# Side-chain recognition between a minibinder and an immunity protein

Target, an immunity protein 30 domain-containing protein from Pseudomonadota: MKQGCLEDLLRVRQLGSPDDVAVFDGVLESLGSEVLSKGDLVDLLSVFIDRTRNEEVMYGLLHLIEASDINLVVSALMQAAPTMKIVASEWLDTFIYRLLNGDHSRGALIDHLTQSEGAPGGVEIVSRLAAMKDDASEKIRERVSFVLLKLS

Starting minibinder, 80 residues: RRRRRRRAARAILAQLLRRLVRNEIGPYEFHRQVRRRYLGAAGDDPRDRARARRRLRRLFAYLARGELTAEEAEEFIDEL

Co-folded model of the target and the binder:
Amino acid sequence: MKQGCLEDLLRVRQLGSPDDVAVFDGVLESLGSEVLSKGDLVDLLSVFIDRTRNEEVMYGLLHLIEASDINLVVSALMQAAPTMKIVASEWLDTFIYRLLNGDHSRGALIDHLTQSEGAPGGVEIVSRLAAMKDDASEKIRERVSFVLLKLS
Amino acid sequence: RRRRRRRAARAILAQLLRRLVRNEIGPYEFHRQVRRRYLGAAGDDPRDRARARRRLRRLFAYLARGELTAEEAEEFIDEL
């Protein structure tokens, strides 16, 4: 990842002004042409914080991360989850919902959780999946139940 | 003038949403174009821009929880 990108994103992540939004978007655009490592993805996940102004801008960061190889994305999310649960728990849930949406991403999630062997990130994601069994959406409940069944 | 601007902005969002559900653009490109074109068409009035941002927040939250079907996309467009 280009030097200074993470620092700039963290500096403006409250997205309180048009200038902050412009800086954030400019960094995302420059990163869109890079091949990102697992370490880069973990760093980018650390930028999320719940309940910012202009929250629609944060979805750009989500989509930038999702463009990477699914196994890197899941691996990074599992590493970041213990920290995200504190300051970005709604975004952590959002990433889990996104992983549940497709057969391929759901399979990658199952594989990584199966291999996690009690690591804190895996435990956190499983705990959140268990809570999602009460989700208002039947689609979500079904996908979550499928994942949890495969883990048992 | 404000009415025409809102109608144009609504049309942009509807067009982009239909392209997304038809897989003509991906989620990243959809997000980029919606923010550039839809918010741009809302103009400089703070109330109009705030309304447009709230609508986008709802849309992105909805899309985050699952893939949008063409039927669901048309229902969302009808609510614009």

The site was largely helical. An acidic side (Asp25, Glu29, Glu55, Glu56) led past a central patch (Tyr59, Gly60, His63) to a polar, partly basic side (Tyr97, Arg98, Asn101, Asp135, Lys139, Arg143). The binder faced it with helices 2 and 3.

All structures and binding effects described here were computed, and none was measured. Each step was built on and compared with the best design so far, called the template.

## Step 1: Y28Q/F60Y/R65I

This variant scored far below the starting design in silico and had no reliable pose. In the template, Tyr28 lay against the target's His63, Phe60 against its Glu56 and Tyr59, and Arg65 bonded to its Tyr97 and Asp135. Isoleucine can form neither that hydrogen bond nor that salt bridge, but the other substitutions may have shared the blame.

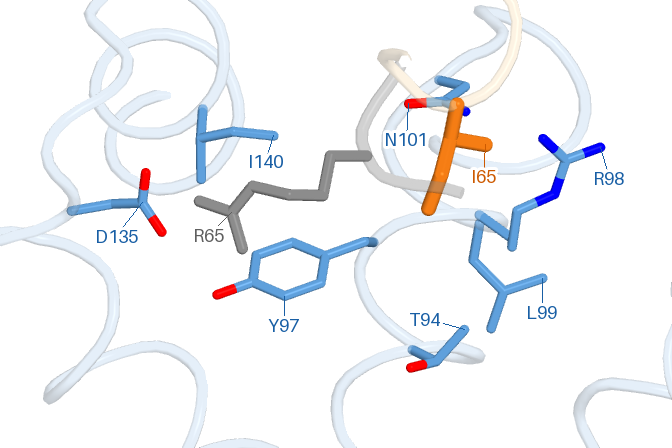
R65I laid onto the earlier pose near target Tyr97 and Asp135, with the old side chain gray, the new one orange and target residues blue. The close-ups each come from a single predicted structure, whose polar contacts are dashed; the text follows the consensus of the predictions, so the two can differ.

## Step 2: P27K

P27K was predicted to impair binding. Pro27, at the start of helix 2, had rested on the target's His63. The variant could not be placed with confidence, but a flexible, charged chain may have suited that histidine less well than a rigid ring.

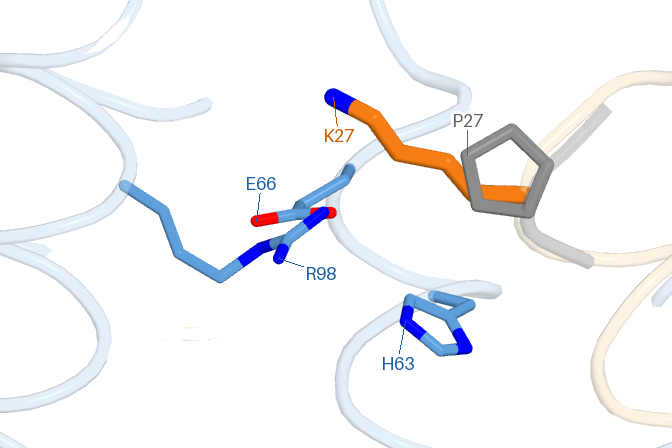
P27K with target His63, Glu66 and Arg98.

## Step 3: P27R/R32H/R53K

These substitutions were predicted to be strongly deleterious, and left the pose uncertain. They altered the binder residues touching the target's His63, Glu29 and Glu56, respectively. Histidine, short and mostly neutral, would hardly reproduce the salt bridge of Arg32, though no single cause was isolated.

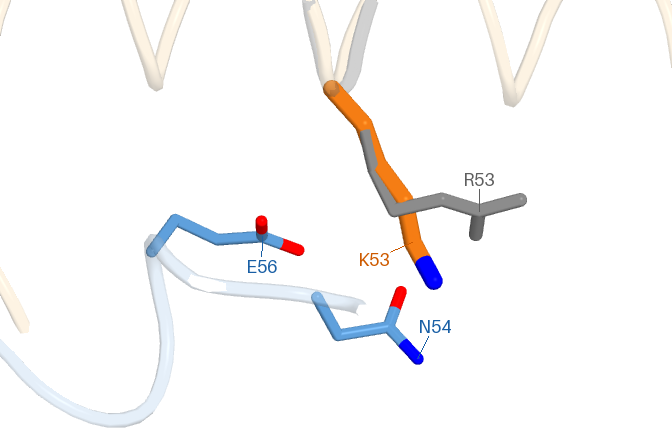
R53K laid onto the earlier pose beside target Asn54 and Glu56.

## Step 4: H31N/R35K/R65N

The variant underperformed heavily in silico, with no dependable binding mode. The binder's His31 had hydrogen-bonded to the target backbone at Glu56 and Gly60, while Arg35 and Arg65 had paired with the target's Asp25 and Asp135. Polar replacements with a different reach or shape may have disturbed any of these pairings.

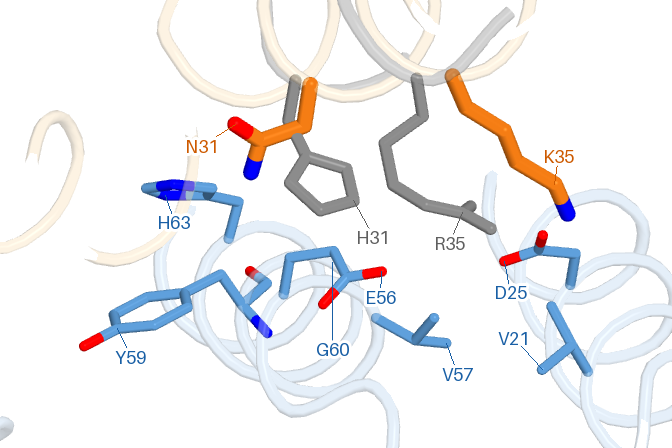
H31N/R35K laid onto the earlier pose near target Asp25, Glu56, Tyr59 and Gly60.

## Step 5: E67Q

E67Q was predicted to be neutral. Glu67, in the loop after helix 3, had only grazed the target's Asn101 and Lys139, and Gln67 made a backbone hydrogen bond to Asn101. Neither this bond nor the loss of charge appeared to matter much, and the template was retained.

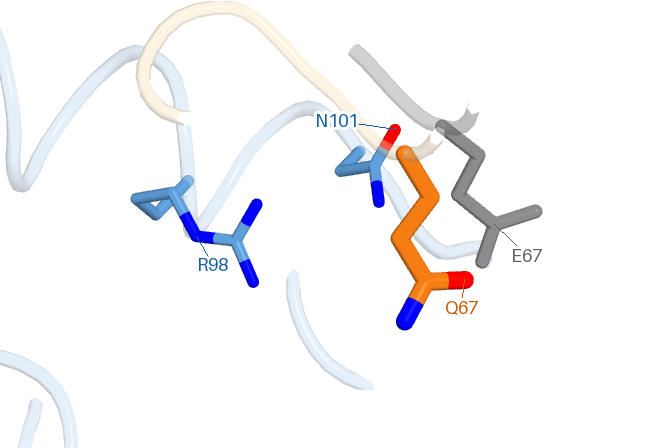
E67Q with target Arg98 and Asn101.

## Step 6: E67D

E67D outperformed the template in silico and replaced it. Where glutamate had made only glancing contact, Asp67 formed a salt bridge with the target's Arg98 and settled against its Asn101, hydrogen-bonding through backbone and side chain. The shorter chain probably held the same charge in a more useful place.

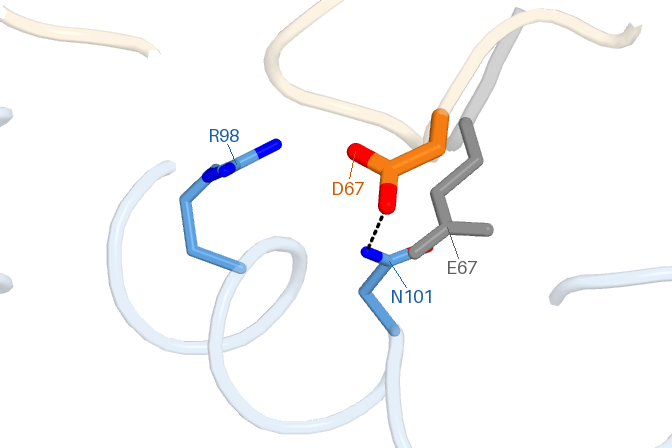
E67D with target Arg98 and Asn101.

## Step 7: R57M

The R57M variant was expected to be a weaker binder. Arg57, in helix 3, had formed a salt bridge with the target's Glu56. Methionine instead lay against target Glu55, Glu56 and Tyr59, and the binder's Asp67 lost its hydrogen bonds to Asn101. Nonpolar packing seemed a poor exchange for positive charge beside this acidic patch.

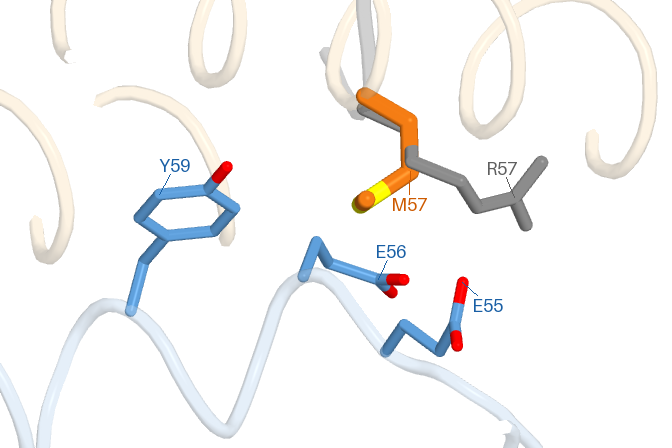
R57M with target Glu55, Glu56 and Tyr59.

## Step 8: H31R

H31R alone was predicted to impair binding severely, and no trustworthy pose emerged. His31, in helix 2, had fitted against the target's Tyr59 and Gly60 while bonding to its backbone. Glycine leaves a shallow hollow on a helix, which probably accommodated a compact imidazole better than a long arginine.

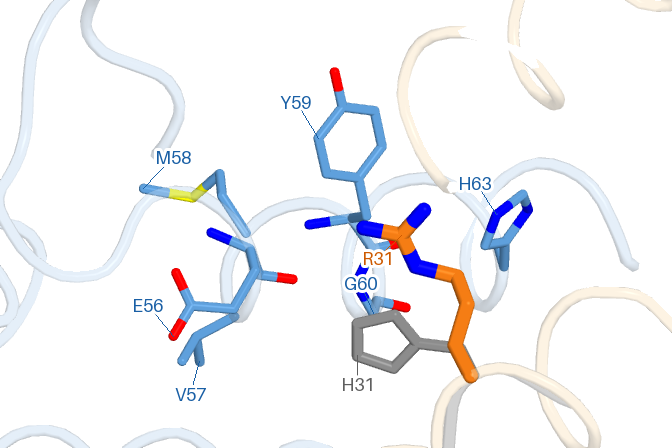
H31R laid onto the earlier pose near target Glu56, Tyr59, Gly60 and His63.

## Step 9: H31T/R35K/D67H

This combination scored far below the template, and its modelled placement was unreliable. Threonine was probably too short to make the backbone bonds of His31, lysine changed the group facing the target's Asp25, and histidine removed the charge paired with its Arg98. Their separate costs remained unknown.

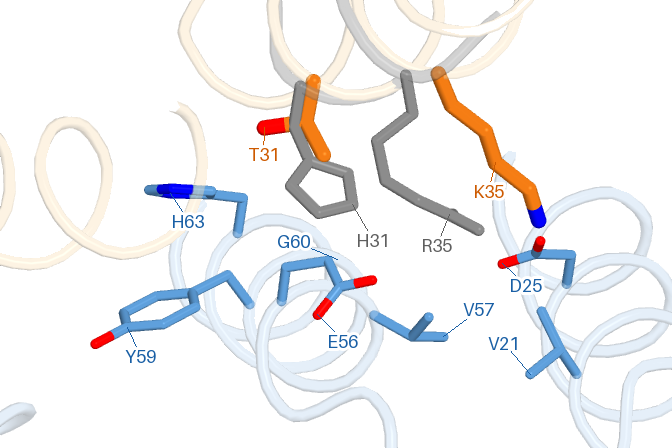
H31T/R35K laid onto the earlier pose near target Asp25, Val57, Tyr59 and Gly60.

## Step 10: R53Y

R53Y was predicted to be deleterious. Tyrosine at this helix 3 position touched the target's Glu56 as arginine had, but the binder's Phe60 lost contact with that glutamate. Even without a salt bridge, a positive charge may have suited the acidic surface better than a neutral ring.

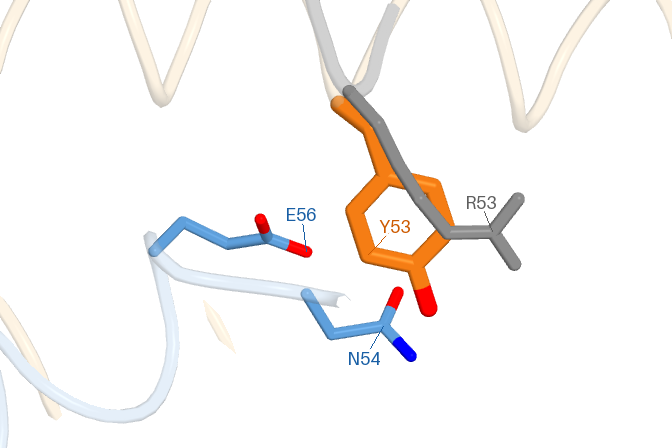
R53Y with target Asn54 and Glu56.

## Step 11: A61D

With A61D, the design was expected to be a much weaker binder. Ala61, in helix 3, had just brushed the target's Tyr59, and aspartate gained a hydrogen bond to it. However, the binder's Arg57 switched from target Glu56 to Glu55, and its Asp67 lost the salt bridge to Arg98 and the backbone bond to Asn101. The new bond apparently came at the cost of the wider fit.

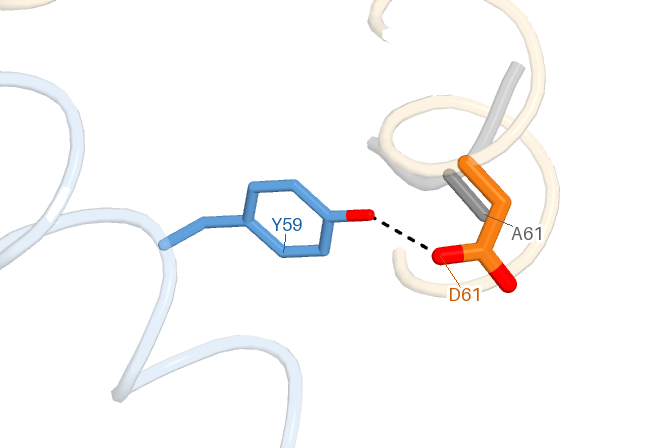
A61D with target Tyr59.

## Step 12: P27W

P27W was predicted to improve binding greatly and became the template. Proline had touched only the target's His63, whereas tryptophan also reached its Arg98, offering a broad ring suited to flat, cationic groups.

The interface shifted as well. The binder's Tyr28 gained packing on target Leu28, and its Ala64 and Asp67 made backbone hydrogen bonds to Asn101 and Lys139, respectively. Asp67 gave up its bonds to target Arg98 and Asn101, a loss that the new arrangement seemingly outweighed.

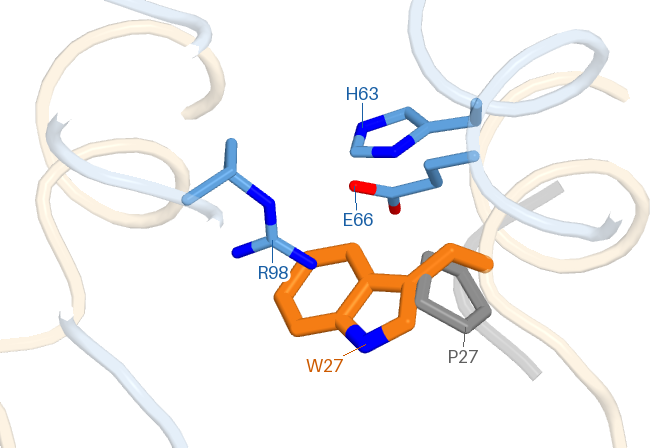
P27W with target His63, Glu66 and Arg98.

## Step 13: G26S/Y28F/R32M

The variant scored level with the template in silico and was not adopted. Binder position 26 made no lasting contact as either residue. Phe28 kept the packing of Tyr28 on the target's Leu28, Gly60, His63 and Leu64, suggesting that the ring mattered more than the hydroxyl.

Arg32 had by then lost steady contact, and Met32 lay against target Asp25 and Glu29. The binder's His31 lost its bond to the Glu56 backbone and its Arg57 moved from Glu56 to Glu55, so gains and losses may have cancelled.

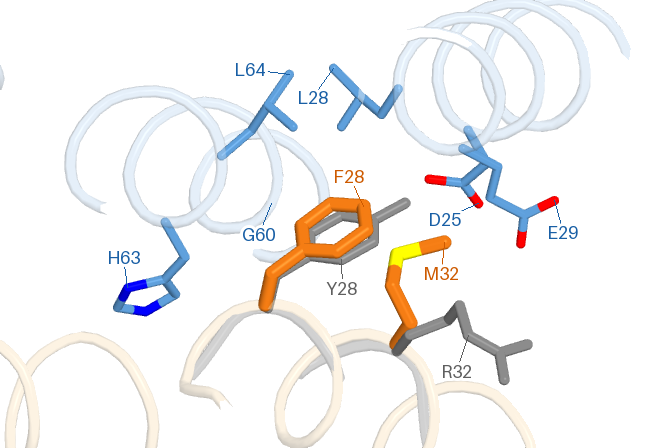
Y28F/R32M with target Asp25, Leu28, Glu29, Gly60, His63 and Leu64.

## Step 14: W27A

W27A underperformed by a wide margin in silico. Alanine still touched the target's His63 but could not reach its Arg98. The contacts that the binder's Tyr28, Ala64 and Asp67 had gained with tryptophan vanished, and Asp67 returned to target Asn101. This reversal supported the inference that the large ring organized the surrounding interface.

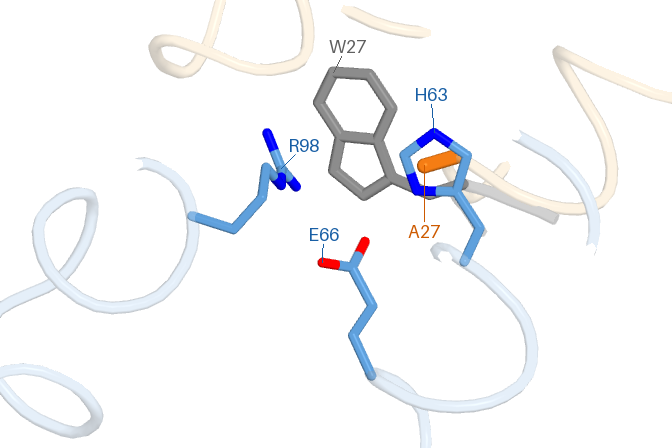
W27A with target His63, Glu66 and Arg98.

## Step 15: A61G/G66N/D67G

Together these substitutions were predicted to be beneficial, and the variant became the template. Gly61, like alanine, only skimmed the target's Tyr59. At the end of helix 3, where Gly66 had made little contact, Asn66 formed backbone hydrogen bonds to target Lys139 and Arg143.

Gly67 lacked the bonds of Asp67 to target Ser137 and Lys139, while the binder's Ala64 gained packing on Tyr59 and Arg98. The new glycines may have let the helix settle closer, but no substitution could be credited individually.

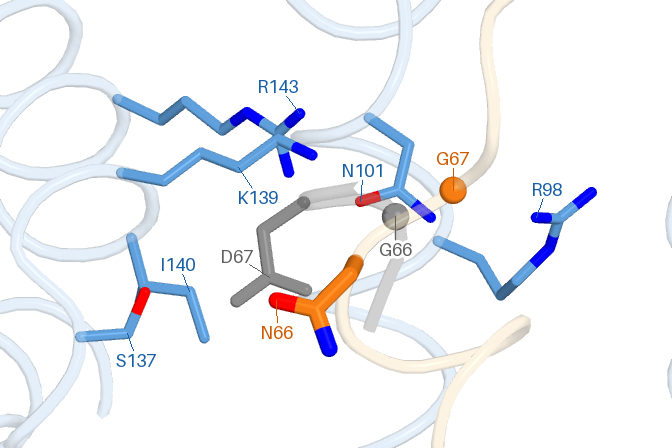
G66N/D67G, with the old binder laid onto the new pose, near target Arg98, Asn101, Lys139 and Arg143.

## Step 16: F60Y/A64S/E72Y

This variant was expected to be a far weaker binder. Tyr60 kept the contacts of Phe60 with the target's Glu56 and Tyr59. Ser64 gained a hydrogen bond to target Arg98 but lost alanine's packing on Tyr59, and Tyr72, in helix 4, gave up the salt bridge from Glu72 to Lys139.

The binder's His31 also lost its hold on target Tyr59 and the Glu56 backbone. New polar contacts, including a salt bridge from binder Arg53 to Glu56, apparently failed to compensate.

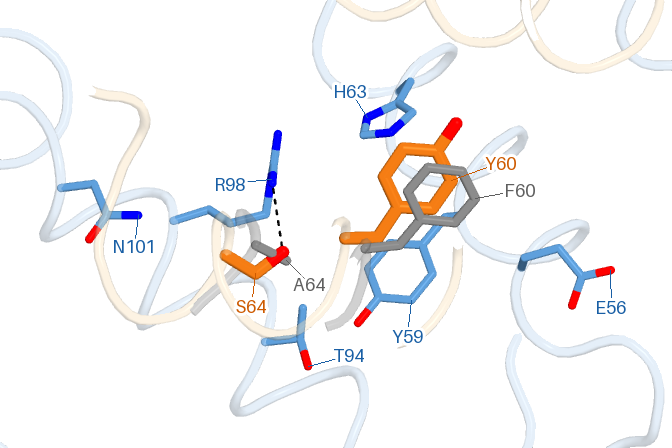
F60Y/A64S with target Glu56, Tyr59, Arg98 and Asn101.

## Step 17: N66Y

N66Y was predicted to be highly deleterious. The backbone bonds to the target's Lys139 and Arg143 disappeared, and tyrosine made only fleeting contact with its Ser137 and Ile140. Farther away, the binder's Tyr28 and His31 lost some packing. The bulky ring probably displaced the helix end, showing how a side chain could govern bonds made by the backbone.

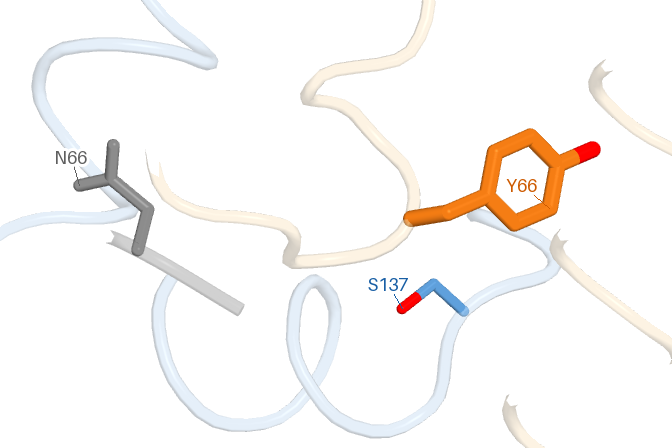
N66Y, with the old binder laid onto the new pose, beside target Ser137.

## Step 18: E72V

E72V scored far below the template in silico. Valine, short and uncharged, could not replace the salt bridge to the target's Lys139 and found no stable partner. The binder's Tyr28 also slipped from its packing on target Leu28, Gly60 and His63, despite gaining other contacts. The ion pair may therefore have helped to orient the whole binder.

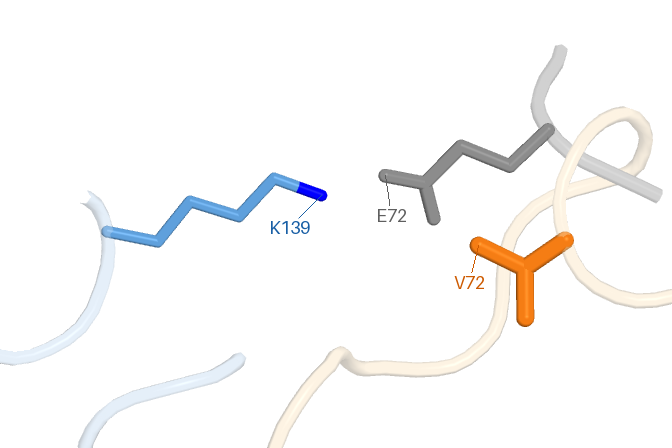
E72V with target Lys139.

## Step 19: L63M

L63M was predicted to impair binding. Both side chains at this helix 3 position lay at the fringe of the target's Arg98 and Asn101, although with methionine the neighboring Ala64 lost its packing on Arg98. The direct contacts did not explain the result.

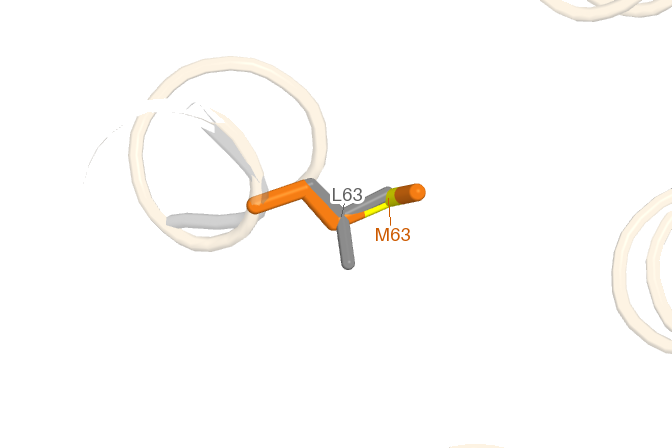
L63M, with no target residue close enough to be drawn.

## The resulting design

The best design came from step 15 and carried P27W/A61G/G66N/E67G relative to the start. It far outperformed the starting design in silico, with a confidently modelled interface.

Final sequence: RRRRRRRAARAILAQLLRRLVRNEIGWYEFHRQVRRRYLGAAGDDPRDRARARRRLRRLFGYLARNGLTAEEAEEFIDEL

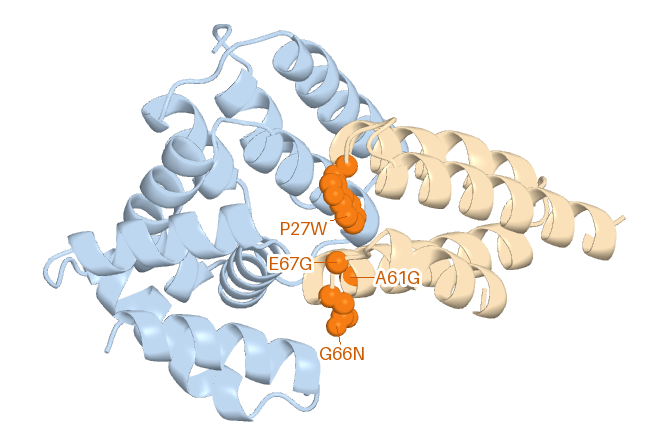
The final complex, with the target pale blue, the binder pale orange and side chains that differ from the start as orange spheres.

## What the predictions favored

At the center, the predictions favored tryptophan at binder position 27, spanning the target's His63 and Arg98, and histidine at 31, bonding to the backbone at Glu56 and Gly60. Rings at binder positions 28 and 60 covered target Leu28 and Tyr59, respectively, although neither position was varied alone.

Around this core, they favored complementary charge: binder Arg53 and Arg57 near the target's Glu55 and Glu56, and binder Glu72 opposite Lys139. The binder's Arg35 and Arg65 paired with target Asp25 and Asp135, but were only replaced in combinations. Around the end of helix 3, the preferred set was Gly61, Leu63, Ala64, Asn66 and Gly67, mostly small residues that seemed to let the backbone approach the target's Asn101, Lys139 and Arg143.

The predictions argued against lysine or alanine at binder position 27, arginine at 31, aspartate at 61, methionine at 63, a bulky ring at 66, and loss of charge at 53, 57 or 72. An added hydrogen bond offered little when the surrounding fit was disturbed.